# Mutating a nanobody against a tetratricopeptide repeat protein

The target was a tetratricopeptide repeat protein from Oscillatoriophycideae, possibly a single domain of it.

Target sequence: MAACNNAETLAPNDLNIKDSRGLVRALTGDNKGAIEDFQAFIQGTNNREAEERRQSWINDLENNQNPFTSEELDKLKKESESN

Starting nanobody: QVQLVESGGGLVQPGGSLRLSCAASGSSPGIFGRGWYRQAPGKQRELVAHIFVNGYTNYADSVKGRFTISRDNAKNTVYLQMNSLKPEDTAVYYCNEISFSVRYGYVDIYIGEDSWGQGTQVTVSS

The starting design, a 126-residue VHH, had no reliably placed position on the target. All structures and outcomes here are computed predictions, untested by experiment. Each mutant was compared with the parent, the best design up to that point. Residues are numbered sequentially along each chain, not by an antibody scheme, and all mutations are in the binder.

## 1. R103L and Y104V

Two CDR3 residues without established contacts, Arg103 and Tyr104, became aliphatic. Predicted affinity fell. The mutant's position also remained uncertain, so contacts offered no explanation.

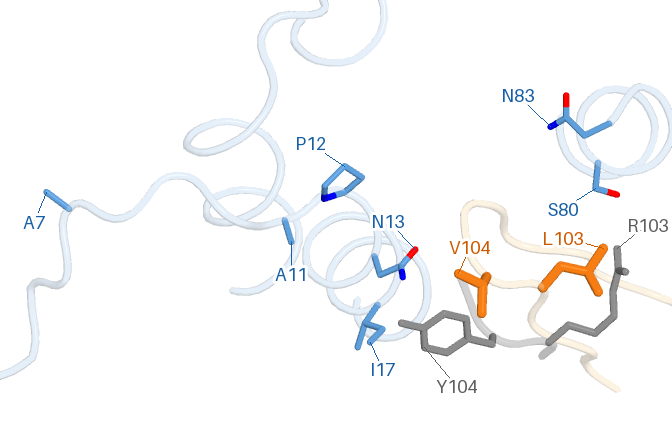
R103L and Y104V with target Asn13, Ile17, Ser80 and Asn83; close-ups show old side chains gray, new ones orange and target residues blue. Throughout, dashed lines are the polar contacts of just the one model drawn; some don't hold up in repeat predictions, and the text doesn't count them.

## 2. Y104G

Tyr104, with no known partner, was reduced to glycine. This was expected to hurt, and no definite pose emerged. Glycine may have loosened CDR3, though that could not be seen directly.

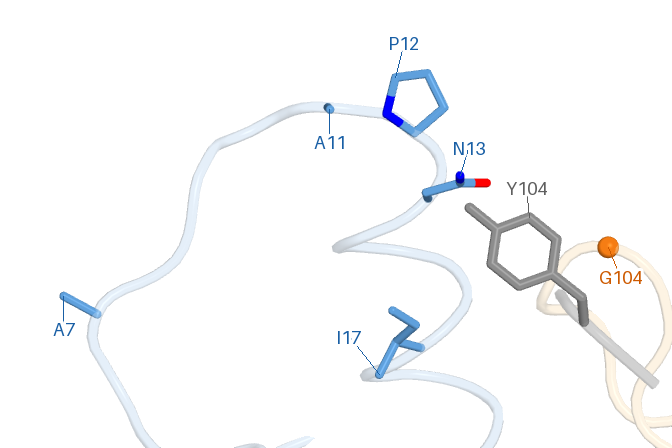
Y104G with target Pro12, Asn13 and Ile17.

## 3. Y56R

In CDR2, Tyr56, likewise without defined contacts, became a positively charged arginine. The mutant was inferior by the score. Its placement stayed unresolved, leaving the cause unclear.

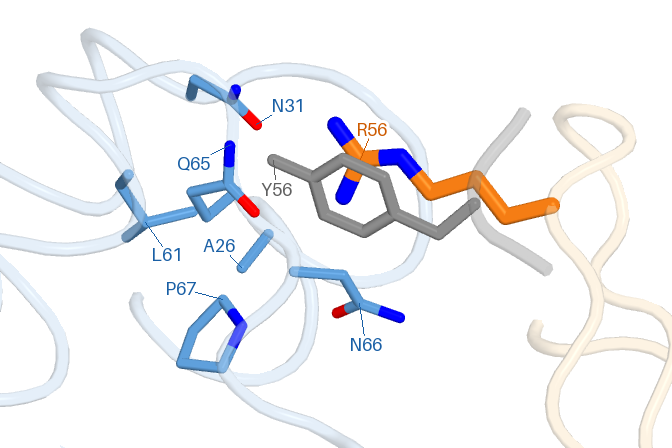
Y56R with target Leu61, Gln65 and Asn66.

## 4. N54G and Y56F

CDR2 lost the side chain of Asn54 and the hydroxyl of Tyr56, neither of which had assigned contacts. Predicted affinity rose, and this mutant became the parent.

A credible pose appeared. Gly54 formed a backbone-to-backbone hydrogen bond with target Leu27, while Phe56 lay against target Leu61, Gln65 and Asn66. Glycine may allow a close approach, and phenylalanine may suit a partly nonpolar patch, but neither mutation was tested alone.

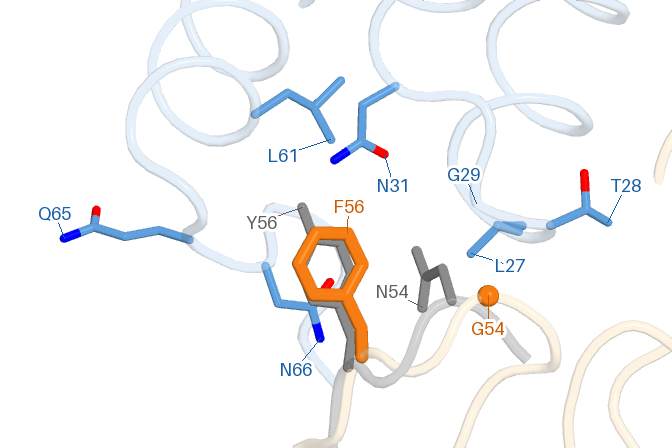
N54G and Y56F with target Leu27, Leu61, Gln65 and Asn66.

## 5. F52W

Phe52 in CDR2, which rested on target Leu27 and Leu73, was enlarged to tryptophan. The predicted effect was negative. The pose became uncertain, perhaps because the bulkier indole did not fit against the two leucines.

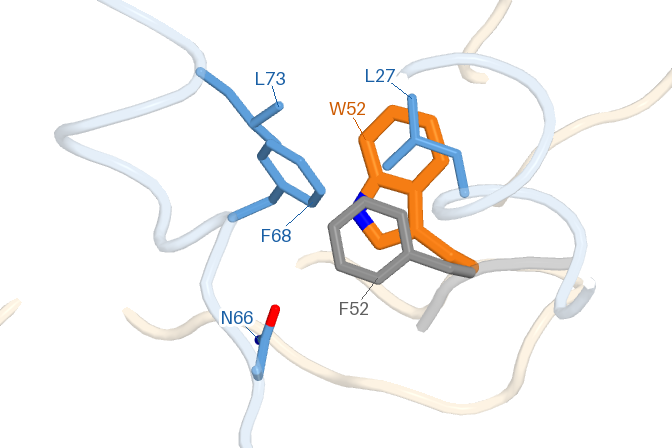
F52W with target Leu27 and Leu73.

## 6. F56M and G112T

Methionine replaced Phe56, the ring against target Leu61, Gln65 and Asn66, and threonine replaced Gly112, a CDR3 residue without lasting contacts. The pair was expected to reduce affinity. No dependable pose remained; either the missing flat ring or a more constrained CDR3 could have been responsible.

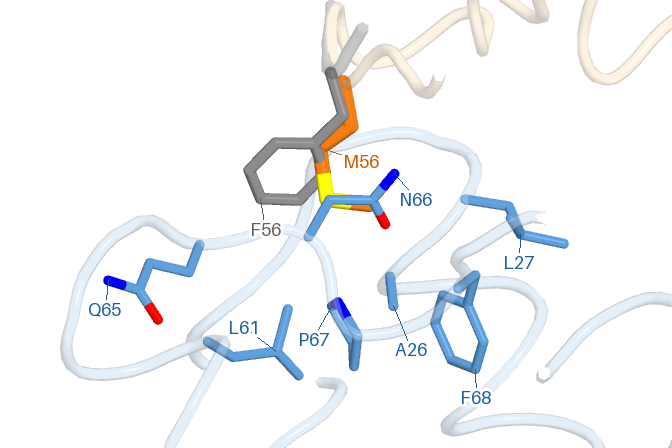
F56M with target Leu61, Gln65, Asn66 and Pro67.

## 7. T57A

Thr57 in CDR2, which only grazed target Asn66, was trimmed to alanine. This was expected to help and was carried forward. Ala57 touched Asn66 just as lightly, so contacts did not explain the gain; removing a branched side chain may have eased the local backbone.

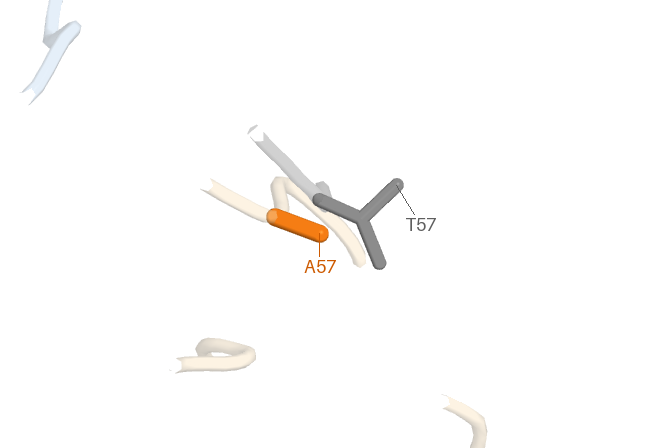
T57A, with no target residue close enough to draw.

## 8. V53L

Val53 in CDR2 brushed target Leu27 and Thr28 and was lengthened to leucine. Predicted affinity was essentially unchanged, so valine stayed. Leu53 settled against Thr28, but the fuller contact apparently added little.

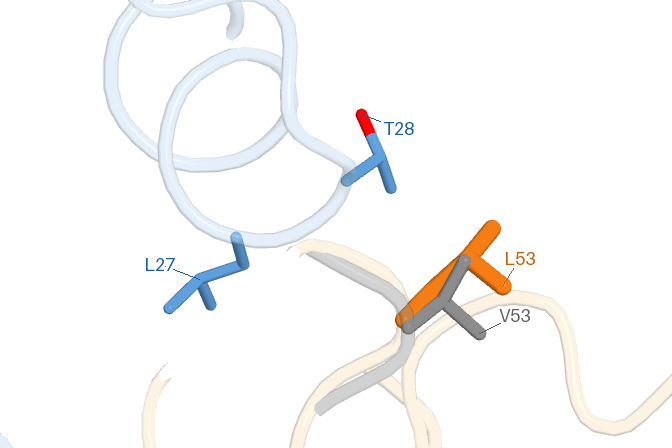
V53L with target Leu27 and Thr28.

## 9. F32I

Phe32 in CDR1, lying against target Thr28, became isoleucine. Predicted affinity rose sharply, making this the new parent.

Ile32 kept the Thr28 contact, and other changes appeared farther away. In CDR3, Arg103 gained hydrogen bonds to target Ser80, including its backbone, and Tyr106 met target Asn83. Binder Asn58 lost its contact with target Ser70. The smaller side chain may have let the nanobody reseat, bringing CDR3 against the target's C-terminal end.

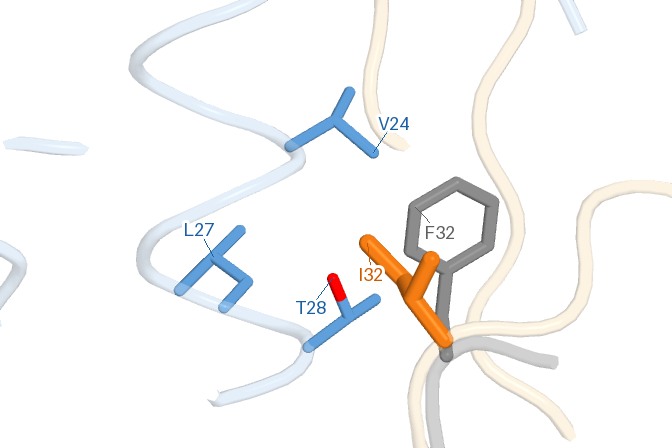
F32I with target Val24, Leu27 and Thr28.

## 10. N58R

Asn58 in CDR2 hydrogen-bonded to target Asn66 and the backbone of Phe68, and leaned on Thr69. It was changed to arginine. Predicted affinity fell steeply, and the mutant could not be placed with confidence. A long, charged side chain probably could not reproduce those short-range bonds.

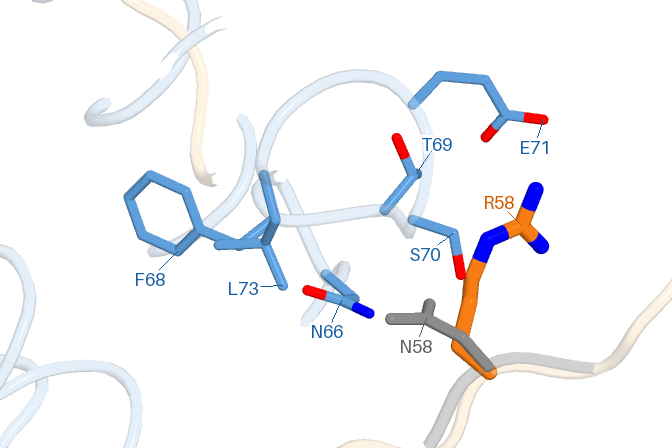
N58R laid onto the parent's pose, with target Asn66, Phe68 and Thr69.

## 11. N58I and F100W

Isoleucine replaced the hydrogen-bonding Asn58, and tryptophan replaced Phe100, a CDR3 residue resting on target Val24. The mutant was far inferior by the score and lacked a settled pose. Isoleucine's side chain cannot hydrogen-bond, a plausible cause, although the larger ring at position 100 may also have contributed.

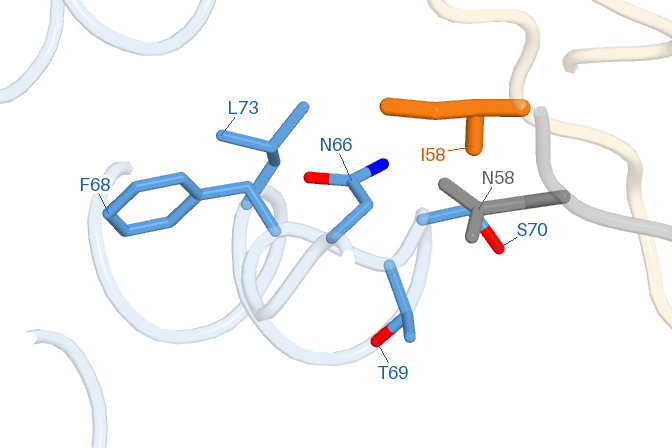
N58I with target Asn66, Phe68 and Thr69.

## 12. V102I

Val102 in CDR3, which had no persistent target contact, gained one carbon as isoleucine. The predicted effect was neutral, and the parent was kept. Ile102 found no steady partner either, consistent with a position outside the interface.

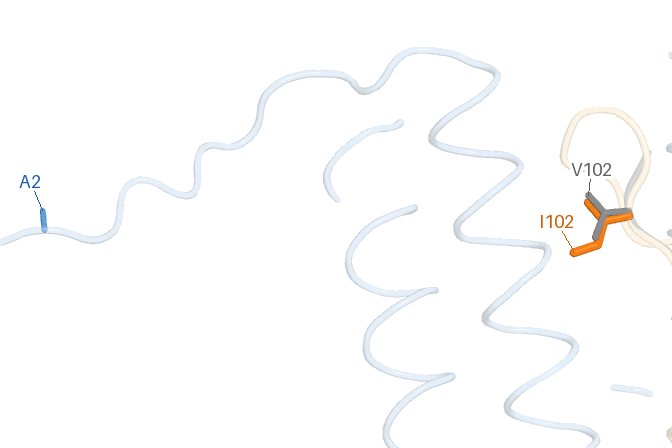
V102I with target Ala2.

## 13. N58K

Lysine was substituted for Asn58, the partner of target Asn66, Phe68 and Thr69. This was expected to hurt badly. The pose was no longer reliable, plausibly because a flexible amine cannot both donate and accept hydrogen bonds as an amide does.

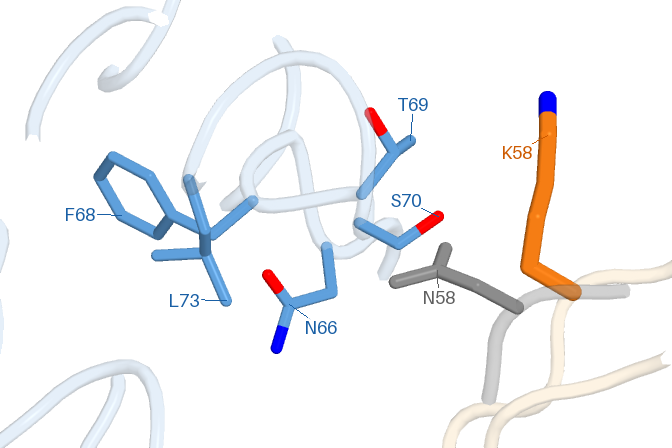
N58K with target Asn66, Phe68 and Thr69.

## 14. N58Q

Glutamine retained the amide that Asn58 presented to the same target loop, one methylene farther out. Predicted affinity dropped heavily, and the pose was again uncertain. Together with the other substitutions here, this suggested that the site needed asparagine's short reach as well as its chemistry.

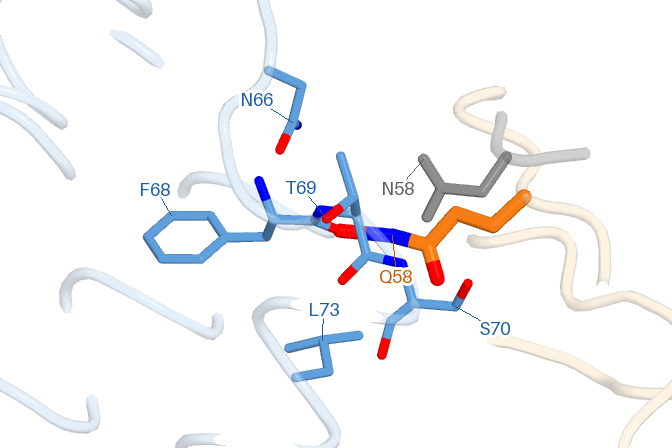
N58Q with target Asn66, Phe68 and Thr69.

## 15. D114G

Asp114 in CDR3, without a stable target contact, became glycine. The mutation was expected to enhance affinity and joined the parent. Gly114 made no steady contact either, but the backbone of binder Ala57 gained a hydrogen bond to target Asn66. The benefit was probably indirect, through loop flexibility or loss of a negative charge.

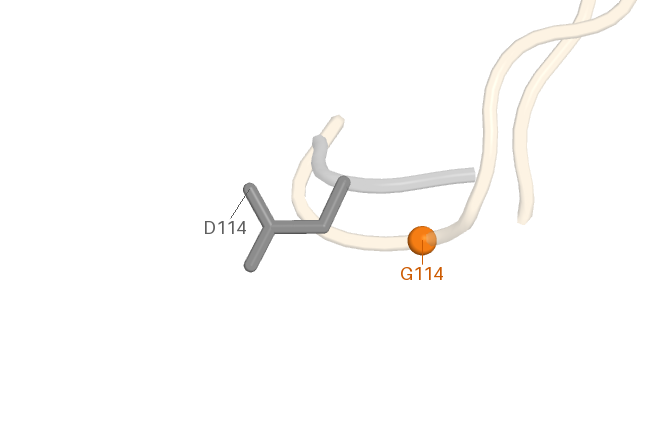
D114G with the old binder laid onto the new pose and no target residue close enough to draw.

## 16. F100Y

Phe100, against target Val24, received a hydroxyl. Predicted affinity held about level, and phenylalanine was retained. Tyr100 kept the Val24 contact, and binder Tyr106 picked up target Ser80. The shared ring probably did the useful packing.

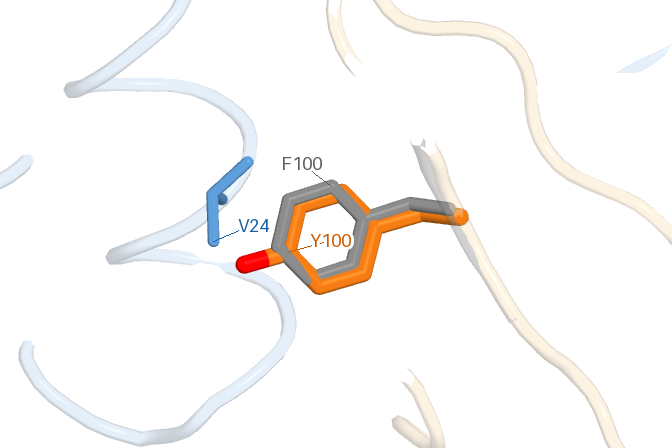
F100Y with target Val24.

## 17. I98L

Ile98 in CDR3, which did not consistently touch the target, became its isomer leucine. The predicted effect was negative. Leu98 also lacked steady contacts, so the interface gave no explanation; isoleucine's branching may have supported the base of the loop.

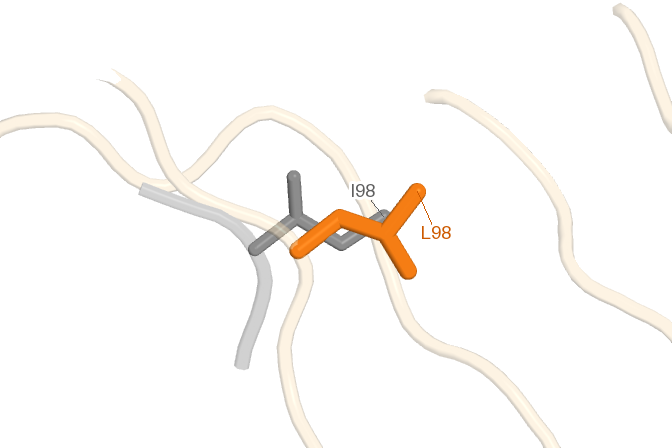
I98L, with no target residue close enough to draw.

## 18. G54M

Gly54, whose backbone bonded to that of target Leu27, became methionine. This was expected to reduce affinity greatly.

Met54 packed against target Leu27 and Gly29, and binder Ile109 reached Leu27, but the backbone hydrogen bond disappeared, as did the contact between binder Ile32 and target Thr28. A side chain here probably disturbed the close fit, at a cost the new packing could not repay.

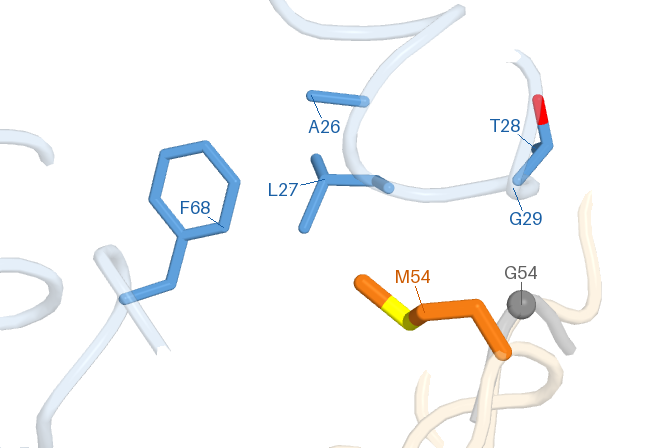
G54M with target Leu27, Thr28 and Gly29.

## The best design and what the target wants

Mutant 15 was the best overall, carrying F32I, N54G, Y56F, T57A and D114G. It was far superior to the start by the score, with a confidently modelled interface.

Final sequence: QVQLVESGGGLVQPGGSLRLSCAASGSSPGIIGRGWYRQAPGKQRELVAHIFVGGFANYADSVKGRFTISRDNAKNTVYLQMNSLKPEDTAVYYCNEISFSVRYGYVDIYIGEGSWGQGTQVTVSS

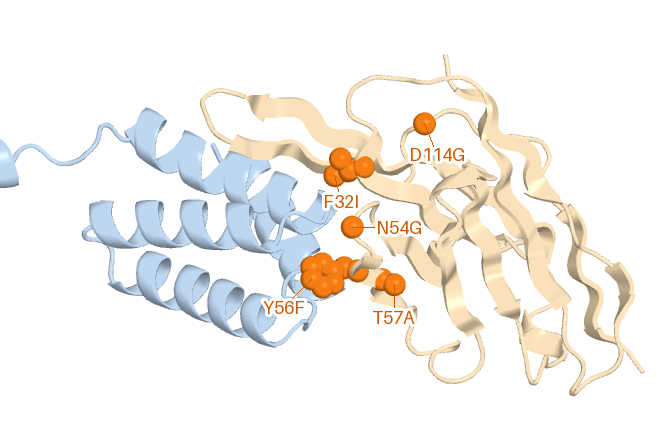
The final complex, with the target pale blue, the binder pale orange and side chains that differ from the start as orange spheres.

The predictions favored close, mostly nonpolar packing around target Leu27 and Thr28. This came from a compact isoleucine at binder position 32, valine or leucine at 53, and phenylalanine at 52, which also reached target Leu73. Glycine at 54 allowed a backbone bond to Leu27.

Along the target stretch from Leu61 to Thr69, they favored Phe56 for packing, a small Ala57 with its backbone bonded to Asn66, and especially Asn58 for short hydrogen bonds.

In CDR3, phenylalanine or tyrosine at 100 covered target Val24. Val107 packed against target Ser20, Leu23 and Val24, and the Gly105 backbone bonded to Ser20. Near the target's C-terminus, Arg103 bonded to Ser80 and Asn83, Asp108 bonded to Ser80, Tyr106 rested on Asn83, and Glu113 formed a salt bridge with Lys77. None of these last six binder residues was mutated alone, so their individual importance remained unknown. Away from the interface, isoleucine was preferred at 98 and glycine at 114.

The predictions argued against replacing Asn58, even with glutamine, and against added bulk at 52 or 54. Extra packing alone was not expected to help, particularly where it cost a well-placed hydrogen bond.